An arginine-rich surface poses an awkward chemical problem. Each arginine offers a greasy stalk and a flat, positively charged tip, so a binder can lean on it, hydrogen-bond to it or pair it with an acid, always in competition with water. The site here, on a bacterial DUF2271 domain-containing protein, has several arginines crowded along a helical stretch.

The target: MKHYIAPLLLVAAAAPSFAAELSVSVELPRLQVAEYHKPYVAVWIENDSNKVVSNLAVWYDLDMRNNEGEKWLKDMRQWWRRTGRNLDLPVDGMSGATRGPGTHQMRFSLEQAQLQNLPAGNYRLRVEAAREVGGRELINLPFTWPQTKATTFKQAGNSELGAISFTINP

The starting design, an 86-residue minibinder: MTIQELIKKLNDAIDKVADQGGAEVLDILFEIYKKLKKSGAPEKILEHVAEFEEHAMESENMSKKERKEKEKVLKKMLKDLEKMLQ

Backbone model:
């Protein structure tokens, strides 16, 4: 008569294998305006004393002749005043081209995000957009550091920015 | 444009903050900061201009009544800047 050894193979979900990282999602909404221009966007982190502790991204016209795209960076007023004017642009890993409507993802190691040695405390991720012949918008996402578990923070804009989220995977 | 010409424009722009907010003041301060940094101005002066910019930005989200009070702060910061540049 039959001799069964039925291997009961559980489909084990593979344990996720993660390097510690920060991921950021920025939605640029499709706007119903007479003339659409891709916005300049900056993403950075400040502490409770409004000091910049990390520059994550700046999307601008970096490929224009004679660095002409740099002259509009000041339209991101908080970013420019707090950090942008003191940077030597372009910066590898931070600088990029403008992007159209849609959801755009970025990933950083904790070292690239300048979080690795950050003191425990309260911070905010800031996203600023400025559009030619258009509006400006600044979004703040408060968070605490350090995080001991994967944690996601979310906010939405009202005009130039859509859904913004970031996830810290320690 | 010279620093002295920018300071003159800055004084005039501050008088308009109650009606229009601090955007013009901020733009002028950005130019002053740029020129001062390029000329090697002491860090203390650059820090004063940066604080001045923060006050101008704050006024953009204020009521007209609050902006009138902010104009007083901006005028004092201009006088302090003028002293630092003498």
């Amino acid at each position: 008569m039959k001799h069964y050894i039925a291997p009961l193979l559980l489909v084990a979900a593979a344990a996720p294998s993660f390097a510690a990282e920060l991921s950021v999602s920025v939605e640029l909404p499709r706007l119903q305006v007479a003339e659409y221009h891709k916005p300049y966007v900056a993403v950075w982190i400040e502490n409770d004393s409004n000091k910049v502790v990390s520059n994550l991204a700046v999307w601008y016209d970096l490929d224009m002749r004679n660095n002409e795209g740099e002259k509009w960076l000041k339209d991101m007023r908080q970013w420019w005043r707090r950090t942008g004017r003191n940077l030597d642009l372009p910066v590898d890993g931070m600088s990029g081209a403008t992007r159209g409507p849609g959801t755009h993802q970025m990933r950083f190691s904790l070292e690239q995000a300048q979080l690795q040695n950050l003191p425990a405390g309260n911070y905010r991720l800031r996203v600023e957009a400025a559009r030619e012949v258009g509006g400006r918008e600044l979004i703040n996402l408060p968070f605490t550091w350090p995080q001991t578990k994967a944690t996601t923070f979310k906010q939405a804009g009202n005009s130039e920015l859509g859904a913004i989220s970031f996830t810290i995977n320690p | 444009m010279t620093i002295q010409e920018l300071i003159k424009k800055l004084n005039d722009a501050i008088d308009k903050v109650a009606d229009q907010g601090g955007a013009e003041v901020l733009d002028i301060l950005f130019e002053i900061y740029k020129k001062l940094k390029k000329s090697g101005a002491p860090e203390k002066i650059l820090e004063h201009v940066a604080e001045f910019e923060e006050h101008a930005m704050e006024s953009e989200n204020m009521s007209k009544k609050e902006r009138k009070e902010k104009e007083k702060v901006l005028k004092k910061m201009l006088k302090d800047l003028e002293k630092m540049l003498q």

Every structure and binding outcome here is computed, not measured. The binder's second and third helices face the target's Lys74, Arg77, Gln78, Trp80, Arg81, Arg82, Arg85 and Asn86, with the target's Arg136 on a nearby strand. Each step makes substitutions in the binder and compares the result with the parent, the best design so far.

Step 1 combines K37G, E53H and E60Q. The binder's Lys37 hydrogen-bonds to the target's Asn86, Glu53 forms a salt bridge with Arg85, and Glu60 only grazes Arg77. Is it true that these substitutions would impair recognition?

Prediction: True, recognition suffers. No reliable pose emerges. Losing the salt bridge may matter, as may putting flexible glycine in a helix, but the effects can't be separated.

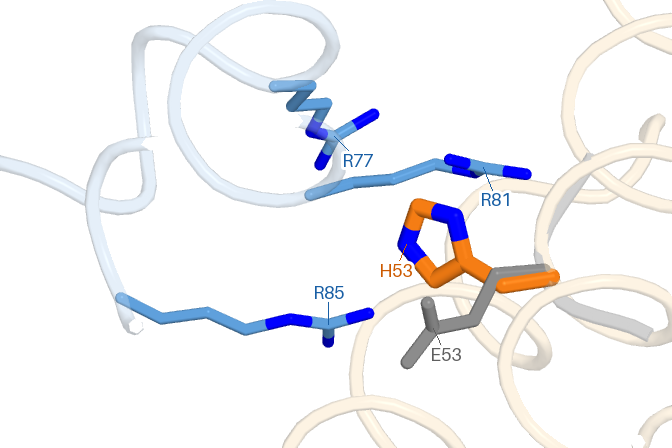
E53H overlaid on the parent's pose near Arg77, Arg81 and Arg85, with the old side chain gray, the new one orange and the target's residues blue. Here and below, any dashes link polar atoms that lie close in one sampled model; the text follows the consensus of the predictions, so the two can differ.

Step 2 tries Y33Q, E54K and M57I. Tyr33 rests on the target's Arg85, Glu54 pairs with Arg81 and Arg82, and Met57 lies against Arg77, Gln78 and Arg81. What's the effect on binding?

Prediction: Negative. The binder's placement becomes uncertain. A lysine facing arginines should be repelled, though the other substitutions could contribute.

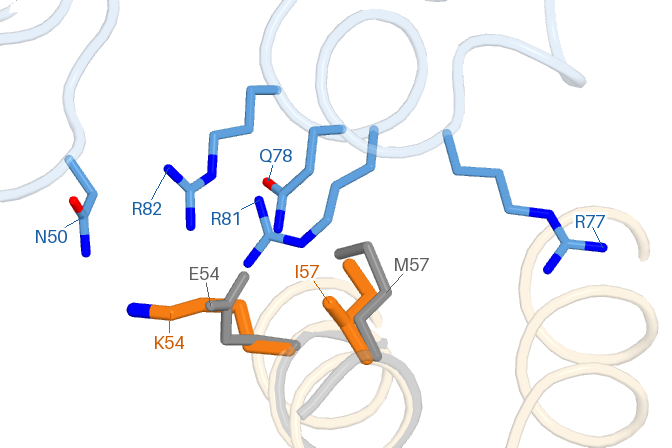
M57I and E54K on the parent's pose, near the target's Arg77, Gln78, Arg81 and Arg82.

Step 3 is F30W, at a phenylalanine nestled against the target's Lys74, Trp80 and Arg81. Does this variant bind more tightly than the parent?

Prediction: No, less tightly. It finds no convincing fit, perhaps because the larger ring is hard to accommodate.

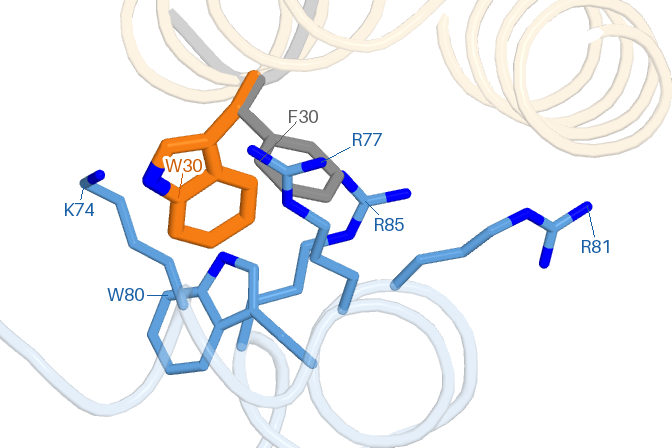
F30W on the parent's pose, among the target's Lys74, Arg77, Trp80, Arg81 and Arg85.

Step 4 makes E53A alone, trimming the partner of the target's Arg85 to a methyl group. Would that strengthen the grip?

Prediction: No, the grip weakens, and the pose is in doubt. Alanine suits helices, so the likely cost is the lost polar link to Arg85.

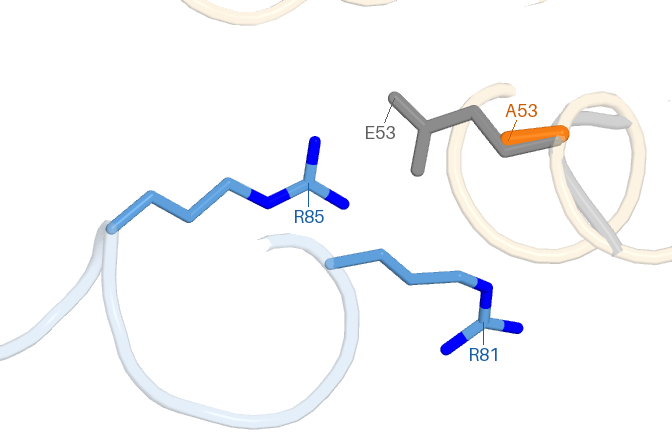
E53A on the parent's pose, beside the target's Arg81 and Arg85.

Step 5 brings Y33E, A50T and E54Y. Tyr33 leans on the target's Arg85, Ala50 hydrogen-bonds through its backbone to Arg81, and Glu54 bridges Arg81 and Arg82. Keep or toss?

Prediction: Toss; binding worsens. With no dependable pose, the cause is unclear, although tyrosine cannot replace the salt bridges of Glu54.

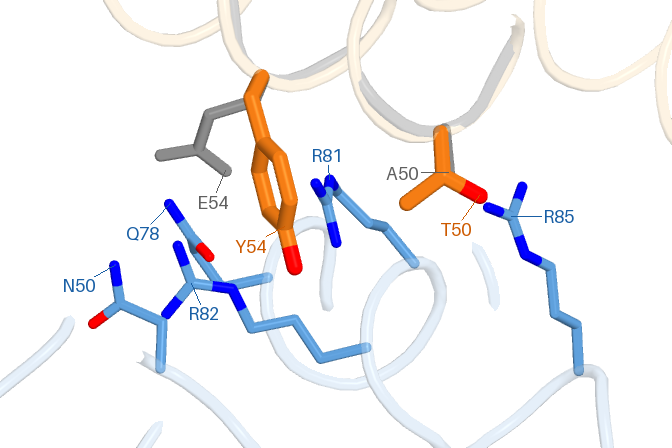
E54Y and A50T on the parent's pose, near the target's Gln78, Arg81, Arg82 and Arg85.

Step 6 is F30L, Y33L and E54Q. These replace the ring against the target's Lys74, Trp80 and Arg81, the ring on Arg85, and the acid paired with Arg81 and Arg82. Would it be true to say recognition is impaired?

Prediction: True. The complex is no longer well defined. Flat packing surfaces and a charge disappear together, and either loss could be responsible.

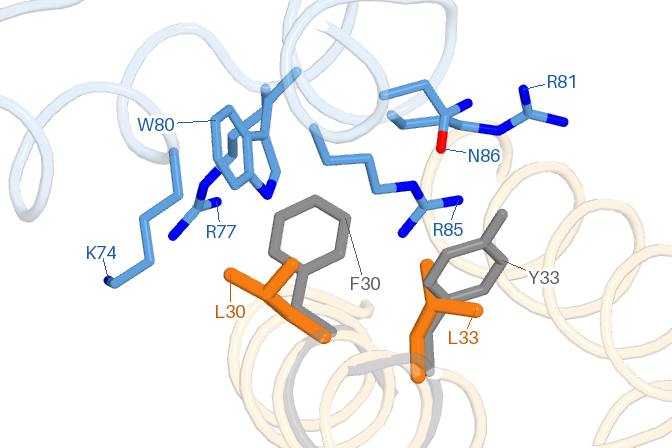
F30L and Y33L on the parent's pose, facing the target's Lys74, Trp80, Arg81 and Arg85.

Step 7, E53P, returns to the glutamate paired with the target's Arg85. How is binding affected?

Prediction: Negatively. No settled pose appears. Proline offers Arg85 no partner and, lacking a backbone NH, probably distorts the third helix too.

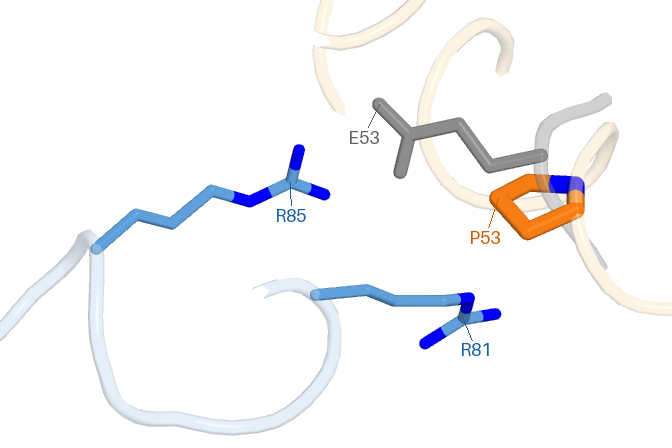
E53P on the parent's pose, beside the target's Arg81 and Arg85.

Step 8 is E60M, where the glutamate just brushes the target's Arg77. Does the variant bind more tightly?

Prediction: No, about as tightly. Met60 does settle against Arg77, but this peripheral contact apparently adds little, and the parent stays.

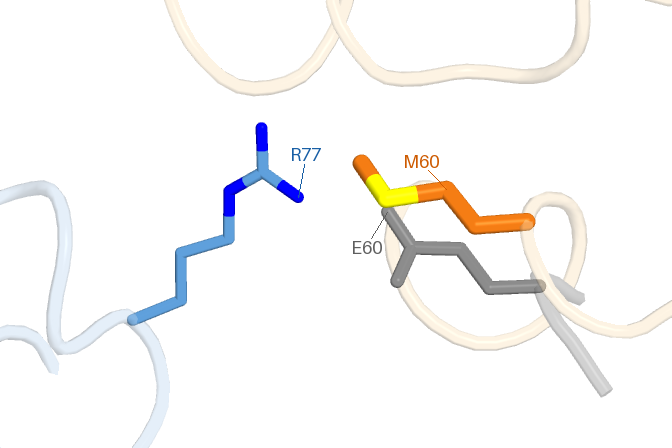
E60M beside the target's Arg77.

Step 9, K37Y, replaces the lysine that hydrogen-bonds to the target's Asn86. Would tyrosine firm up the hold?

Prediction: No, it loosens it, leaving the docking uncertain. A rigid ring may fit poorly where a flexible chain reached Asn86.

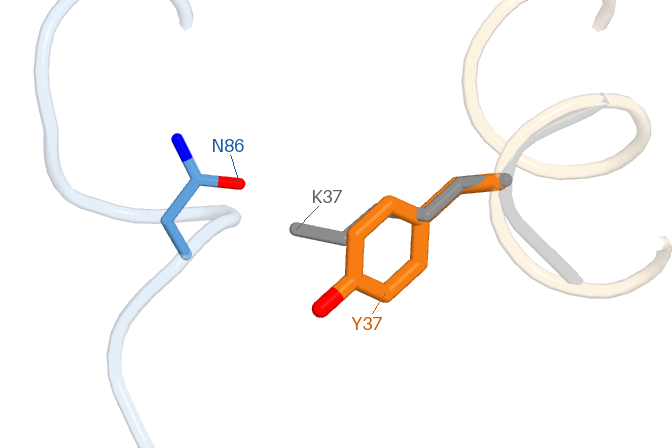
K37Y on the parent's pose, beside the target's Asn86.

Step 10 combines F30E, E53Q and M57D. Phe30 touches the target's Lys74, Trp80 and Arg81, Glu53 pairs with Arg85, and Met57 covers Arg77, Gln78 and Arg81. Keep or toss?

Prediction: Either; binding is about the same, so the parent stays. Glu30 packs against and hydrogen-bonds to Trp80 while pairing with Arg85. Gln53 hydrogen-bonds to Arg85, and Asp57 forms salt bridges with Arg77, Arg81 and Arg136. These gains may just offset the lost hydrophobic packing, the charge at 53 and Ala50's backbone bond.

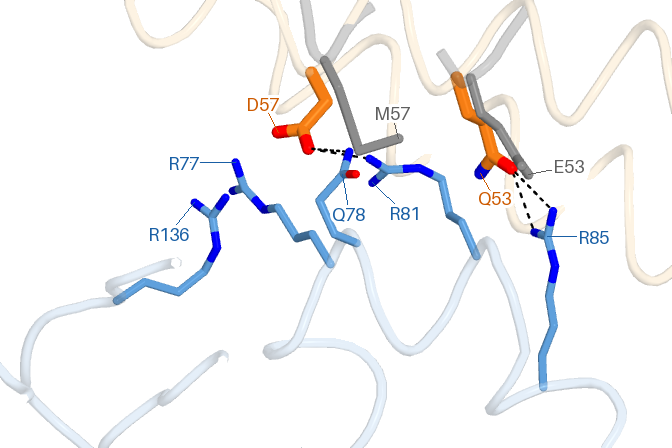
M57D and E53Q among the target's Arg77, Gln78, Arg81, Arg85 and Arg136.

Step 11 tries L26F, K37M and E54D. Leu26 rests on the target's Arg77, Lys37 reaches Asn86, and Glu54 spans Arg81 and Arg82. True or false: recognition would be impaired?

Prediction: True. No trustworthy pose results. Aspartate keeps the charge but may fall short of the arginines, though the other substitutions cloud that reading.

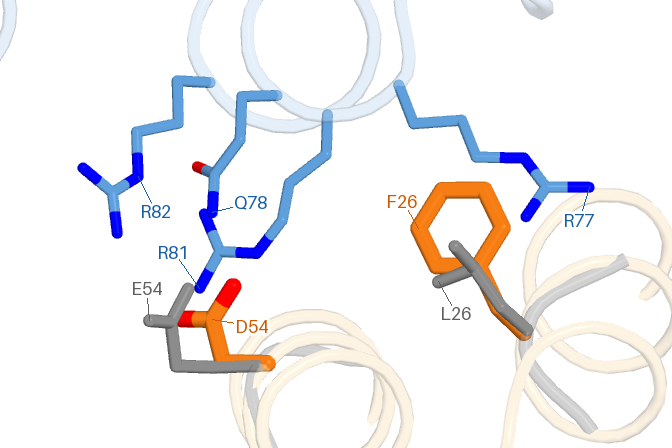
E54D and L26F on the parent's pose, near the target's Arg77, Gln78, Arg81 and Arg82.

Step 12 makes L26D, E53L and E54D, altering the contacts with the target's Arg77, with Arg85, and with Arg81 and Arg82, respectively. What's the effect on binding?

Prediction: Negative. The binder's position is unresolved. Leucine cannot hydrogen-bond to Arg85, which echoes step 4, but either aspartate might also hurt.

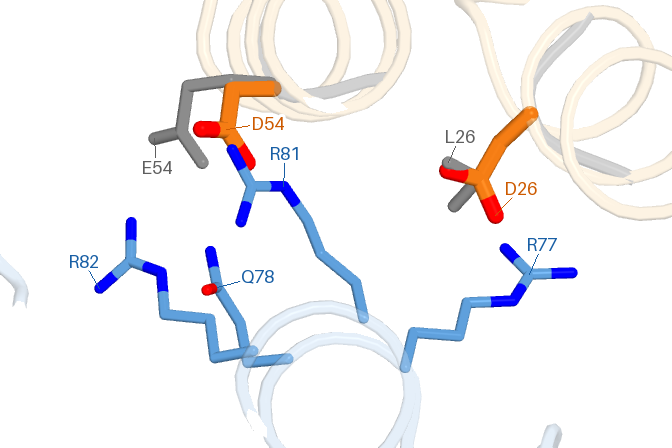
E54D and L26D on the parent's pose, near the target's Arg77, Gln78, Arg81 and Arg82.

Step 13 is A50N, in the third helix, where alanine's backbone hydrogen-bonds to the target's Arg81. Does this variant bind more tightly?

Prediction: Yes, far more tightly, and it becomes the parent. Asn50 keeps the backbone bond and adds hydrogen bonds to both the side chain and backbone of Arg81, while the binder's Glu53 and Glu54 now pack against that arginine. An amide can both donate and accept hydrogen bonds, which plausibly helps fix Arg81 in place.

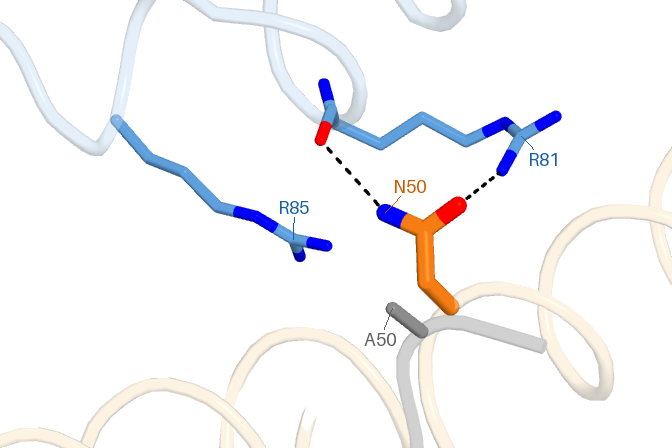
A50N beside the target's Arg81 and Arg85.

Step 14, L26E, swaps the leucine lying on the target's Arg77 for an acid. Would that strengthen the grip?

Prediction: No, it weakens it sharply, and no credible pose remains. Opposite charges are evidently not enough; this parent may depend on the leucine's packing.

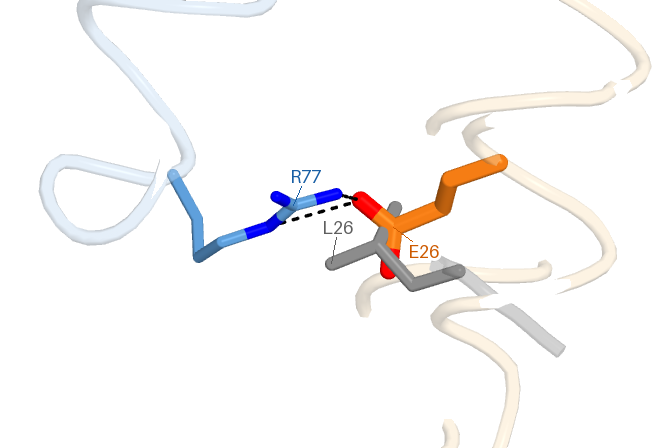
L26E beside the target's Arg77.

Step 15 is F30D, removing the ring that sits against the target's Lys74, Trp80 and Arg81. Keep or toss?

Prediction: Keep; binding improves, giving a new parent. Asp30 touches and hydrogen-bonds to Trp80 and forms a salt bridge with Arg85, suggesting that a short acid suits this spot better than a ring. The interface also shifts: the binder's Leu26 gains packing and a backbone hydrogen bond with Arg81, Tyr33 bonds to Asn86, and Asn50 gives up its hydrogen bonds to Arg81.

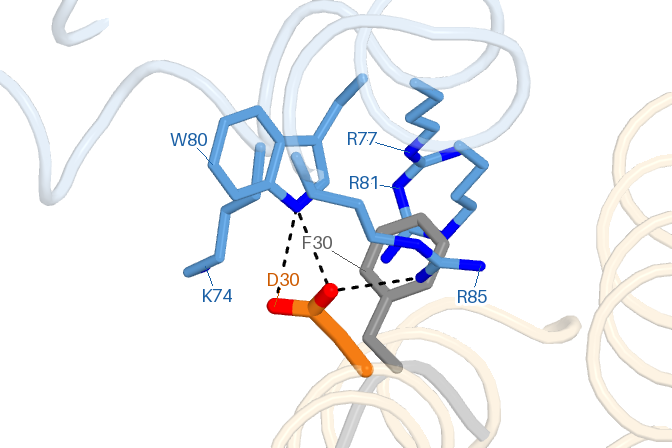
F30D among the target's Lys74, Arg77, Trp80, Arg81 and Arg85.

Step 16 combines A23Y, L26E and M57D. Ala23 hardly reaches the target's Arg77, Leu26 contacts Arg77 and Arg81, and Met57 lies along Arg77, Gln78 and Arg81. Is it true that this set would impair recognition?

Prediction: Not true; recognition improves, and all three carry forward. Tyr23 lies on Arg77 and hydrogen-bonds to Arg136. Glu26 forms salt bridges with Arg77 and Arg81, and Asp57 with Arg81 and Arg136. The binder's Asp27 and Glu54 gain pairings with Arg77 and Arg81, respectively, as Glu60 and Glu53 lose theirs.

L26E fared very badly alone in step 14, so context seems to matter. Tyr23 may supply the packing that leucine provided, or Asp30 may have reshaped the fit, but no single substitution can take the credit.

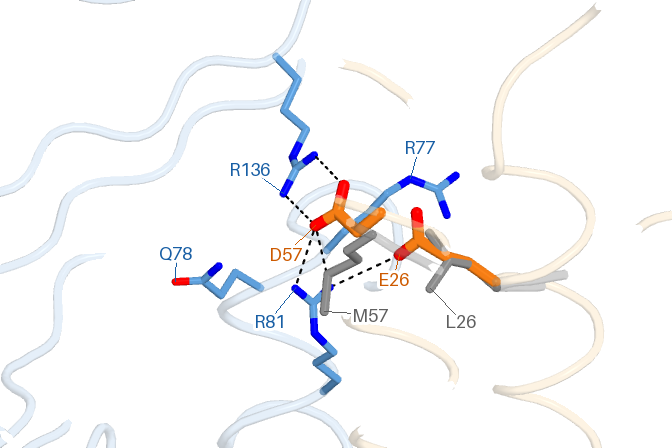
M57D and L26E among the target's Arg77, Gln78, Arg81 and Arg136.

Step 17 tries D27E, Y33D and K37E. Asp27 pairs with the target's Lys74 and Arg77, Tyr33 rests on Arg85 and bonds to Asn86, and Lys37 now only skims Asn86. What happens to binding?

Prediction: Worse, and by a wide margin. The pose becomes unreliable despite the extra negative charge. Losing the tyrosine is one possible cause, and repulsion among crowded acids is another.

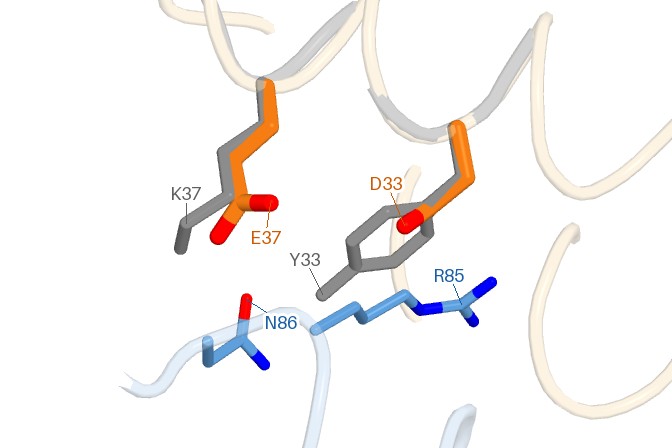
Y33D and K37E on the parent's pose, near the target's Arg85 and Asn86.

Step 18 makes D30Q, H48Y and E53S. Asp30 engages the target's Trp80 and Arg85, His48 has no lasting contact, and Glu53 lies on Arg81 while pairing with Arg85. Does the variant bind more tightly?

Prediction: No, far less tightly. Gln30 still hydrogen-bonds to Trp80 and touches Lys74, Ser53 still meets Arg81, and Tyr48 makes no steady contact. Neither 30 nor 53 now pairs with Arg85, the likeliest explanation. The binder's Asp27 also lets go of Lys74, and Tyr33 loses its bond to Asn86.

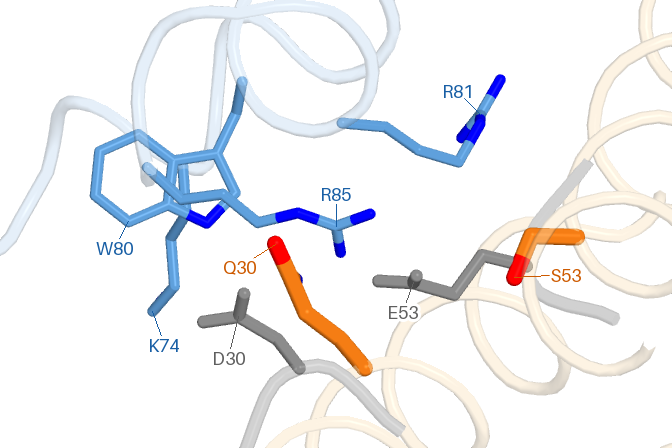
D30Q and E53S among the target's Lys74, Trp80, Arg81 and Arg85.

The best design is the one from step 16, carrying A23Y, L26E, F30D, A50N and M57D. It is predicted to bind far better than the starting design, with a confidently modelled interface.

Its sequence: MTIQELIKKLNDAIDKVADQGGYEVEDILDEIYKKLKKSGAPEKILEHVNEFEEHADESENMSKKERKEKEKVLKKMLKDLEKMLQ

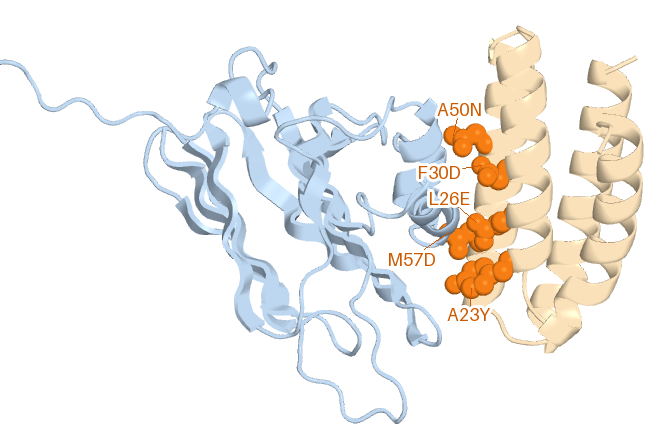
The whole final complex, with the target pale blue, the binder pale orange and side chains that differ from the start as orange spheres.

So what does this target want? The predictions favor carefully placed acids, supported by packing against the arginines. On the binder's second helix, Glu26 and Asp27 share the target's Arg77 and extend to Arg81 and Lys74, while Asp30 links Trp80 and Arg85. On the third, Glu53 pairs with Arg85, Glu54 with Arg81 and Arg82, and Asp57 with Arg81 and Arg136. Tyrosines at 23 and 33 lie on Arg77 and Arg85 and add hydrogen bonds. Position 50 favors a small amide, with Asn50 ending up against Arg81 and hydrogen-bonded to Arg85.

The predictions discourage a bulkier ring at 30, tyrosine at 37, and side chains at 53 that cannot reach Arg85 with a polar group. Every variant that replaced Tyr33 or Glu54 fared worse, though always alongside other substitutions. Nor do they favor adding acids indiscriminately: glutamate at 26 appears in an improved design only once the residues around it have changed too.